# Side-chain swaps in a minibinder against ribosomal protein bS6

The target, bacterial small ribosomal subunit protein bS6: MTLLRTVRGPGSPPGPQGGDALLMRAYELMIILDAELEESVIQGVINRTSEMVSASGGNVATTDKWGRRRFAYEIDHKTEGFYVVLEIVTEAQNLDDVDRFLRLADETVRHKIIRLPDKEAARRGLFGEEAAPASAG

The starting design, an 82-residue minibinder: QNYTVYVLYFADVDRYVVEMFDDDKGEFSDDGYVLRKWNPDGSVTIYYFDDKDNEKTLTVPADKAFVLDGNDFDKFRAAYLQ

Predicted complex (target, then binder):
Amino acid sequence: MTLLRTVRGPGSPPGPQGGDALLMRAYELMIILDAELEESVIQGVINRTSEMVSASGGNVATTDKWGRRRFAYEIDHKTEGFYVVLEIVTEAQNLDDVDRFLRLADETVRHKIIRLPDKEAARRGLFGEEAAPASAG
Amino acid sequence: QNYTVYVLYFADVDRYVVEMFDDDKGEFSDDGYVLRKWNPDGSVTIYYFDDKDNEKTLTVPADKAFVLDGNDFDKFRAAYLQ
């Protein structure tokens, strides 16, 4: 049966190469898009965001579409939005280009970029560890 | 700084969103916060990064920490969704 890995590779990860290997950053990006958009337009924004992340030396580890959700009251004359959450791992110092793109895009109702602490990113498995749930308390 | 924390729970996707209200400024913080733990005494510990990229934690006492249904976040939706 398939194990966590089917092939034993070089020890993972290779020993750290000083501070540069420790400069990977993890982010959670929540994007709320106009709920009236066609699915292809929604996917286009997601793809463009992923392309920008890749261009800056990063990777979108997960894309989680939460779907359409009703706002409790109007935001920018809208009563609902399409929610998508991306988990991003990157060598870049920030996601300012992504932030600017989403802030200026007509499709975006709201977005929020949250840098994840390294321990939380590791807990989620974003650095190659097995993901663990948050403590119940 | 004095903060009130709102933990928005979206049960259908089993995810938490943390919103921090700066009591001194009277406004929601634009900074990103991550839920670390609900402590047994009712307080909430969160992670964040300061202006110098130092990873920090903050524990907000139980009387200033609230859990809300994320789909019914009426009074705080504007700050979260601006």

The site on the target combines basic side chains (Arg25, Arg69, Lys112, Arg115) with nonpolar surfaces around Trp66, Ala72 and Pro117. All structures and binding effects described here are computed, and it would take experiments to confirm them. Every swap is made in the binder, on the running best, which is initially the starting design.

1. What does p.Trp38Ile, in strand 4, do? Predicted affinity increases greatly, and this mutant becomes the running best. Neither tryptophan nor the smaller isoleucine keeps a steady contact with the target. The binder shifts its pose, but the contacts do not explain the gain.

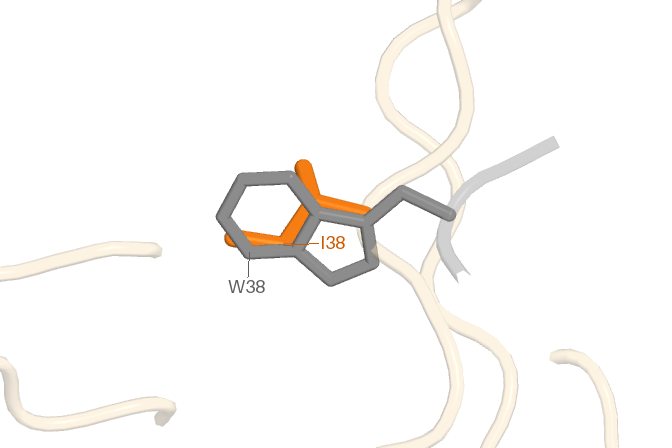
Close-up of p.Trp38Ile, with the old side chain gray and the new one orange; target residues, blue in the close-ups, are too distant to be drawn here. Each close-up shows one of several predicted models, with close polar atoms joined by dashes; the description keeps to bonds found in a majority of the models.

2. How does p.Asp14Asn, in strand 2, fare? Predicted affinity is about the same, so the running best stays. Neither side chain engages the target. The pose moves and binder Arg15 loses its salt bridge to target Asp64, at no apparent cost.

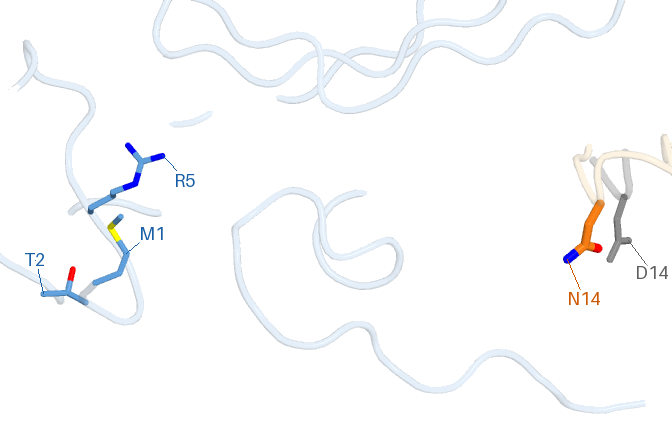
The p.Asp14Asn swap with target Met1, Thr2 and Arg5.

3. What follows from p.Tyr16Leu, also in strand 2? There is little change in predicted affinity, and Tyr16 stays. Although the binder repositions, neither the aromatic ring nor its aliphatic replacement makes lasting contact with the target.

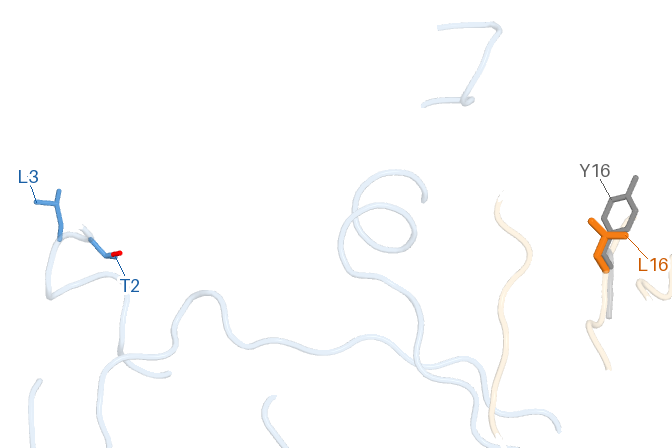
The p.Tyr16Leu swap with target Thr2 and Leu3.

4. What is the effect of p.Leu8Gly, in strand 1? Predicted affinity decreases, and the swap is dropped. Leucine only grazes target Ala72, and glycine has no steady contact. The pose changes and binder Asn71 loses its hydrogen bond to target Arg69, so the harm may be indirect, with flexible glycine loosening the sheet.

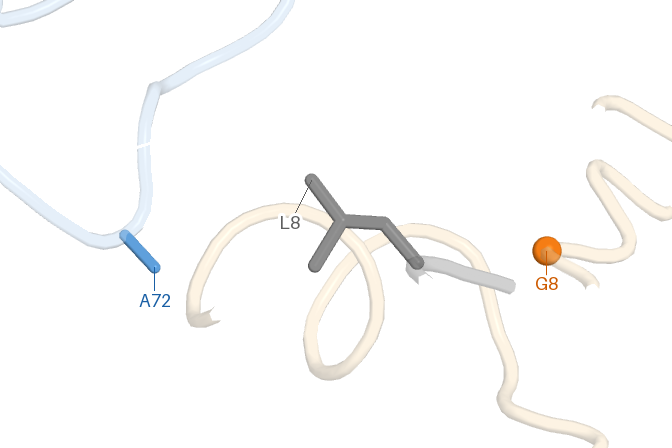
The p.Leu8Gly swap with target Ala72.

5. How does p.Phe49Lys, in strand 5, compare? It brings a large decrease in predicted affinity and is discarded. Phenylalanine lies against target Arg115, Leu116 and Pro117. Lysine gives up that packing and puts a positive charge near the arginine, while the altered pose brings binder Glu55 near the similarly charged target Asp118. Lost packing and repulsion probably both contribute.

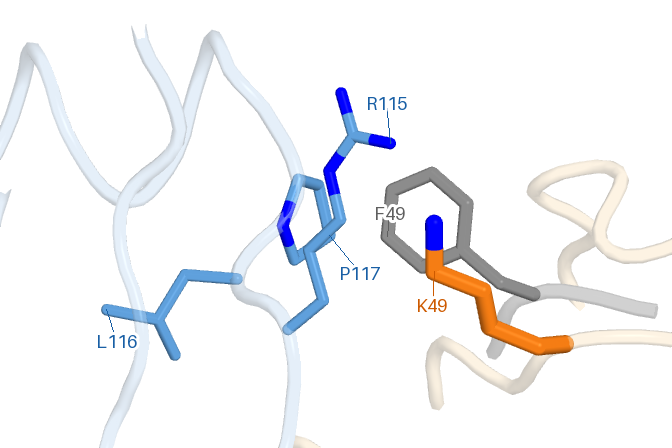
The p.Phe49Lys swap with target Arg115, Leu116 and Pro117.

6. What happens with p.Arg15Val, in strand 2? Predicted affinity decreases sharply, so Arg15 stays. Despite lying near target Arg124, the arginine forms salt bridges with target Glu28 and Asp64 and rests on target Trp66. Valine touches target Arg5 and Trp66 but cannot pair with acids. In the shifted pose, binder Val18 meets target Thr2, while binder Phe10 and Val17 leave target Trp66, which likely adds to the cost.

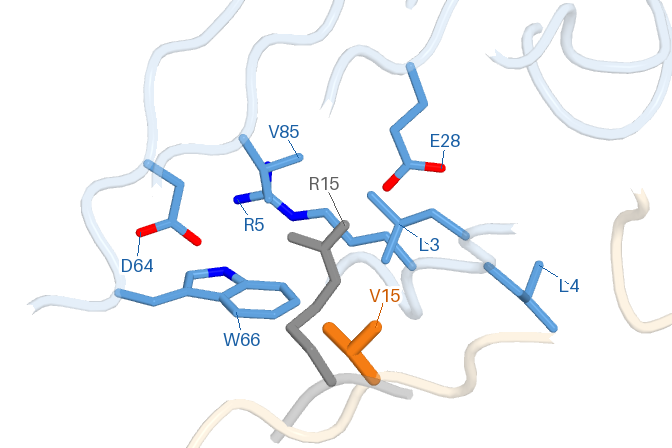
The p.Arg15Val swap with target residues including Arg5, Glu28, Asp64 and Trp66.

7. What does p.Phe49Asp do in strand 5? The decrease in predicted affinity is large, and Phe49 stays. Aspartate only brushes target Arg115, losing the ring's packing along target Arg115 to Pro117. As the pose moves, binder Ser29 gains a backbone hydrogen bond with target Lys112, and binder Arg15 loses its bridge to target Asp64. Since both charges fare badly here, lost nonpolar packing is the likely common cause.

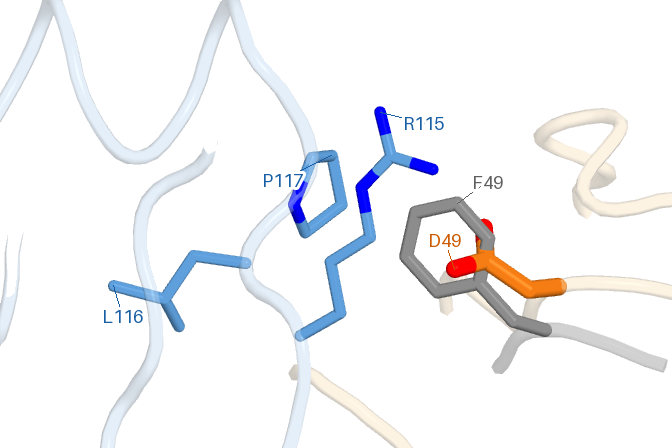
The p.Phe49Asp swap with target Arg115, Leu116 and Pro117.

8. How does p.Phe73Pro, in helix 1, turn out? Predicted affinity increases, making this mutant the running best. Phenylalanine contacts target Phe71 and Ala72, whereas proline contacts target Arg70 and Ala72. Binder Val34 now reaches target Glu120 and binder Arg77 hydrogen-bonds to the backbone of target Ala72, although binder Arg15 loses its bridge to target Asp64. The shifted pose may simply fit better overall.

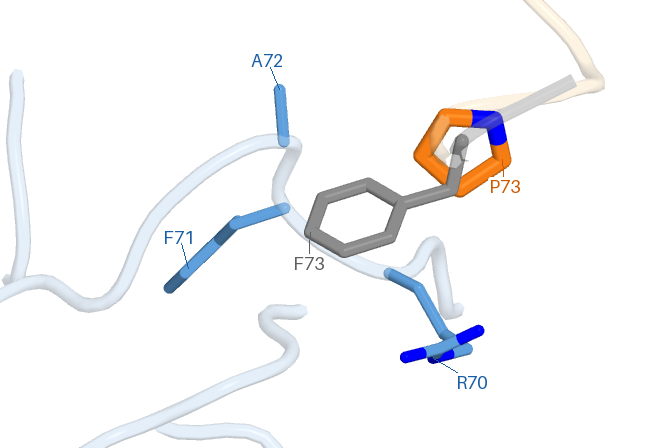
The p.Phe73Pro swap, with the old binder laid onto the new pose, beside target Arg70, Phe71 and Ala72.

9. What comes of pairing p.Asp30Glu, in a loop, with p.Phe49Tyr, in strand 5? Predicted affinity holds level, and neither swap is kept. Binder residue 30 trades contact with target Thr2 for a light touch on target Lys112. Tyrosine loses target Leu116 but still covers target Arg115 and Pro117, suggesting that another aromatic ring can serve here.

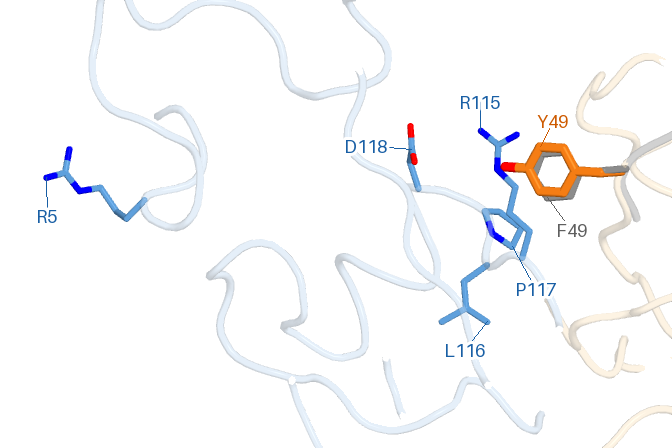
The p.Phe49Tyr swap with target residues including Arg115, Leu116 and Pro117.

10. What about p.Arg36Asp, in strand 4? It leaves predicted affinity much as it is, and the running best stands. Arginine has no steady partner on the target, while aspartate gains a backbone hydrogen bond with target Ser135 that seems to add little.

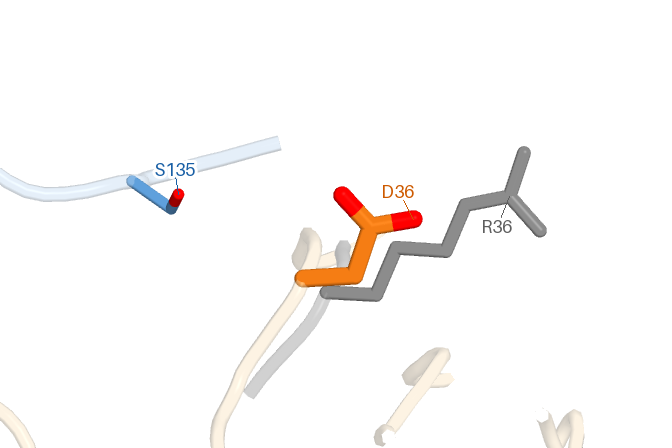
The p.Arg36Asp swap with target Ser135.

11. How does p.Arg77Asn, in helix 1, compare? Predicted affinity is essentially unchanged, so Arg77 stays. Asparagine keeps the hydrogen bond to the backbone of target Ala72 but loses the packing there. New contacts, from binder Pro73 to target Phe71 and from binder Phe76 to target Tyr73, may compensate.

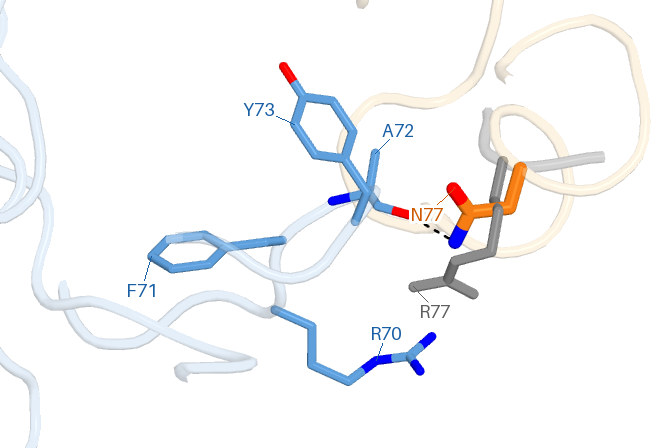
The p.Arg77Asn swap with target Arg70, Phe71, Ala72 and Tyr73.

12. What happens when p.Arg36Asp, in strand 4, accompanies p.Phe76Val, in helix 1? Predicted affinity increases, and both swaps enter the running best. Binder residue 36 has no steady contact before or after, and valine, like phenylalanine, sits against target Ala72. Binder Tyr80 now also reaches that alanine, while binder Glu19 loses a salt bridge to target Arg110. Since p.Arg36Asp alone is neutral, the gain probably needs the smaller valine, either by itself or in combination.

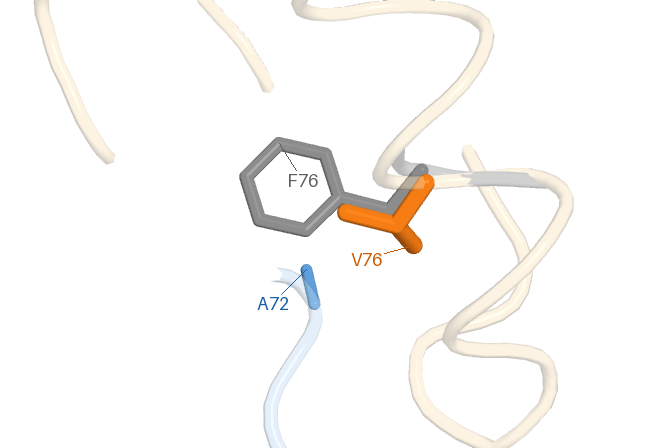
The p.Phe76Val swap with target Ala72.

13. What do p.Phe21Lys, in strand 2, and p.Asp53Gly, in strand 6, do together? Predicted affinity hardly moves, and neither is carried forward. Binder residue 21 stays out of steady contact. Glycine gives up aspartate's salt bridges to target Arg25 and Arg115, merely skimming the latter. A new backbone hydrogen bond between binder Ser29 and target Lys112 may offset the loss.

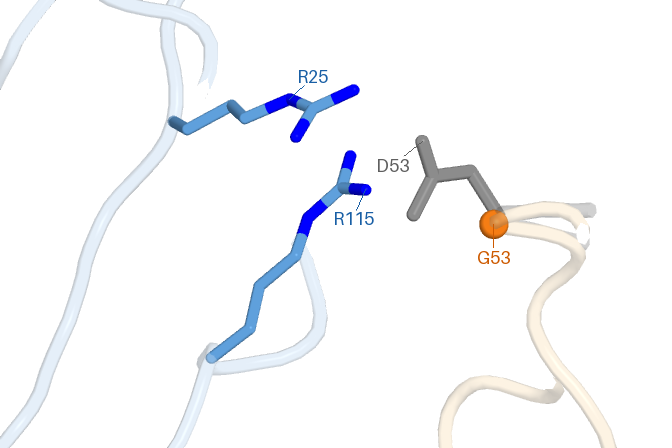
The p.Asp53Gly swap with target Arg25 and Arg115.

14. How does the loop swap p.Val13Glu fare? With predicted affinity about level, Val13 stays. Glutamate preserves valine's contact with target Trp66, and binder Ile38 picks up target Ala136. The new acid forms a salt bridge with target Arg69 but also lies near target Asp64, so attraction and repulsion may cancel.

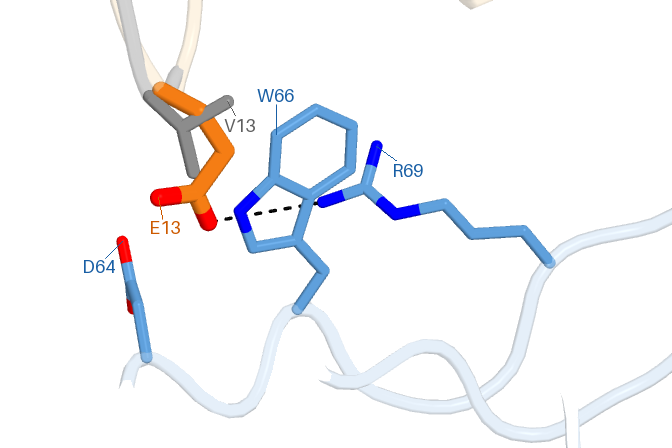
The p.Val13Glu swap with target Asp64, Trp66 and Arg69.

15. What results from p.Asn71Gln, in a loop? No clear change in predicted affinity appears, and Asn71 stays. Asparagine hydrogen-bonds to target Arg69, whereas the longer glutamine makes only glancing contact, so that bond seems dispensable.

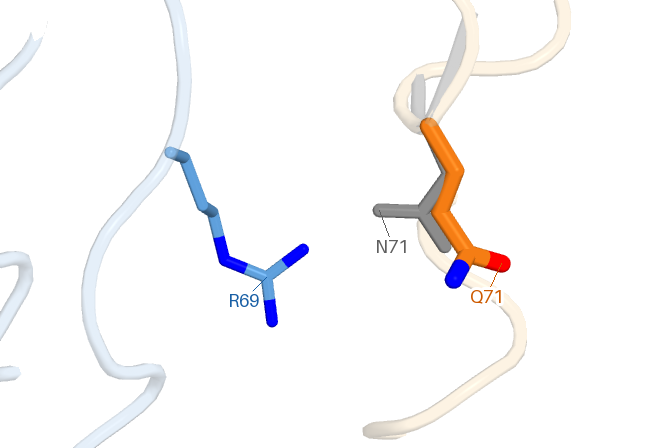
The p.Asn71Gln swap with target Arg69.

16. What is the effect of p.Glu55Leu, in strand 6? Predicted affinity remains similar, and the swap is not kept. Both side chains lean on target Pro117, suggesting that this contact depends on their carbon atoms more than on charge.

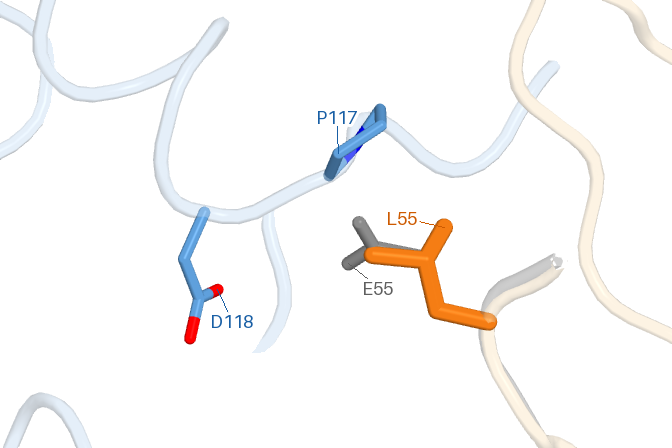
The p.Glu55Leu swap with target Pro117 and Asp118.

17. How does p.Asp53Trp, in strand 6, turn out? The mutant roughly matches the running best in predicted affinity and does not replace it. Salt bridges to target Arg25 and Arg115 give way to packing against the same residues. Aromatic rings pair well with arginine, so this may be an even trade.

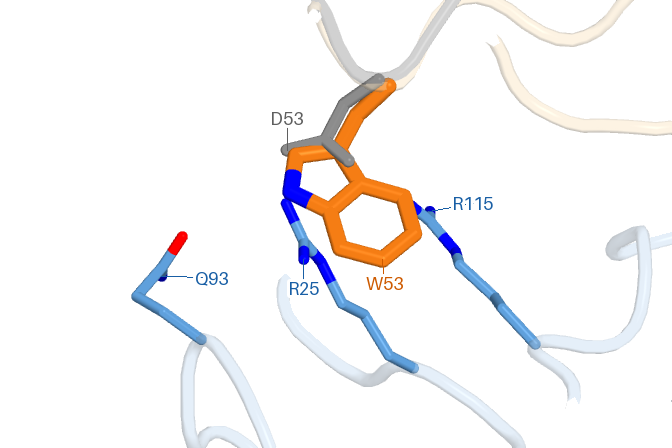
The p.Asp53Trp swap with target Arg25, Gln93 and Arg115.

18. What follows from the loop swaps p.Asp12Gln and p.Asn71Tyr together? Predicted affinity decreases greatly, and both are discarded. Glutamine loses aspartate's salt bridge to target Arg69 and finds no other steady contact. Tyrosine, like asparagine, hydrogen-bonds to that arginine, and it also lies against it. The lost bridge is a plausible cause, but neither swap is tested alone.

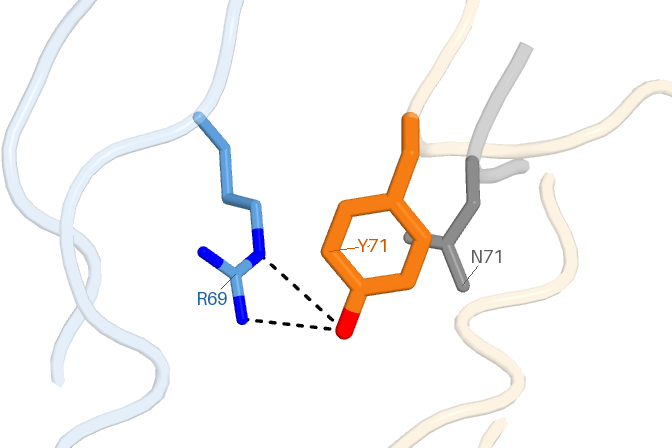
The p.Asn71Tyr swap with target Arg69.

19. What does the loop swap p.Asp30Glu do by itself? Predicted affinity is about unchanged, and Asp30 stays. Both acids make only marginal contact with target Lys112, so the extra length appears to offer nothing.

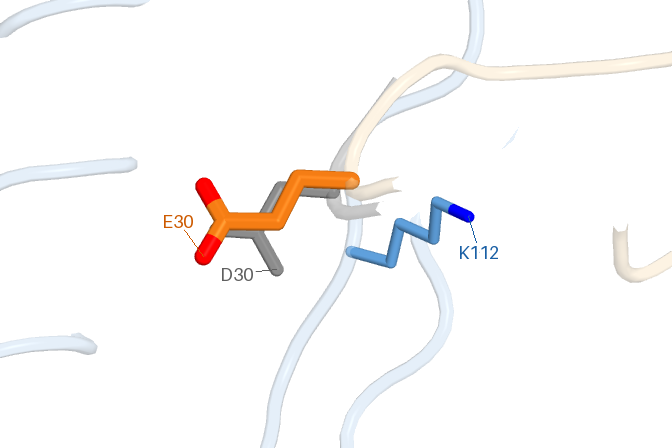
The p.Asp30Glu swap with target Lys112.

The overall best is mutant 12, which carries p.Trp38Ile, p.Phe73Pro, p.Arg36Asp and p.Phe76Val. Its predicted affinity is far above that of the start, and its interface is modelled with confidence.

Its sequence: QNYTVYVLYFADVDRYVVEMFDDDKGEFSDDGYVLDKINPDGSVTIYYFDDKDNEKTLTVPADKAFVLDGNDPDKVRAAYLQ

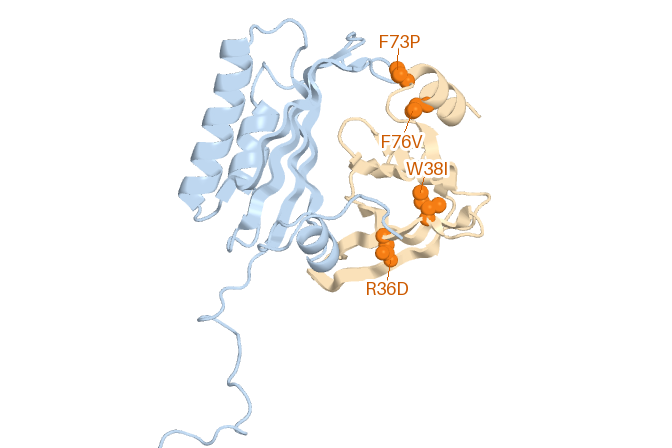
The whole final complex, with the target pale blue, the binder pale orange and the side chains that differ from the start as orange spheres.

The predictions favor a binder that covers this target's nonpolar patches and pairs with the charges beside them. Binder position 49 calls for an aromatic ring against target Arg115 to Pro117. Arginine is favored at binder position 15, where in the final design it bridges to target Glu87 and joins binder Phe10 and Val13 around target Trp66. An acid at binder position 12, facing target Arg69, is probably worth preserving.

Along target Arg70 to Tyr73, the models favor a helix with Pro73 and compact Val76, the latter tested only alongside binder Asp36. They also strongly prefer isoleucine to tryptophan at binder position 38, for reasons the contacts do not reveal. Binder positions 13, 53, 55 and 77 tolerate the alternatives tried. The changes to avoid in the binder, by these predictions, are a charge at position 49, valine at 15, glycine at 8, and Gln12 combined with Tyr71.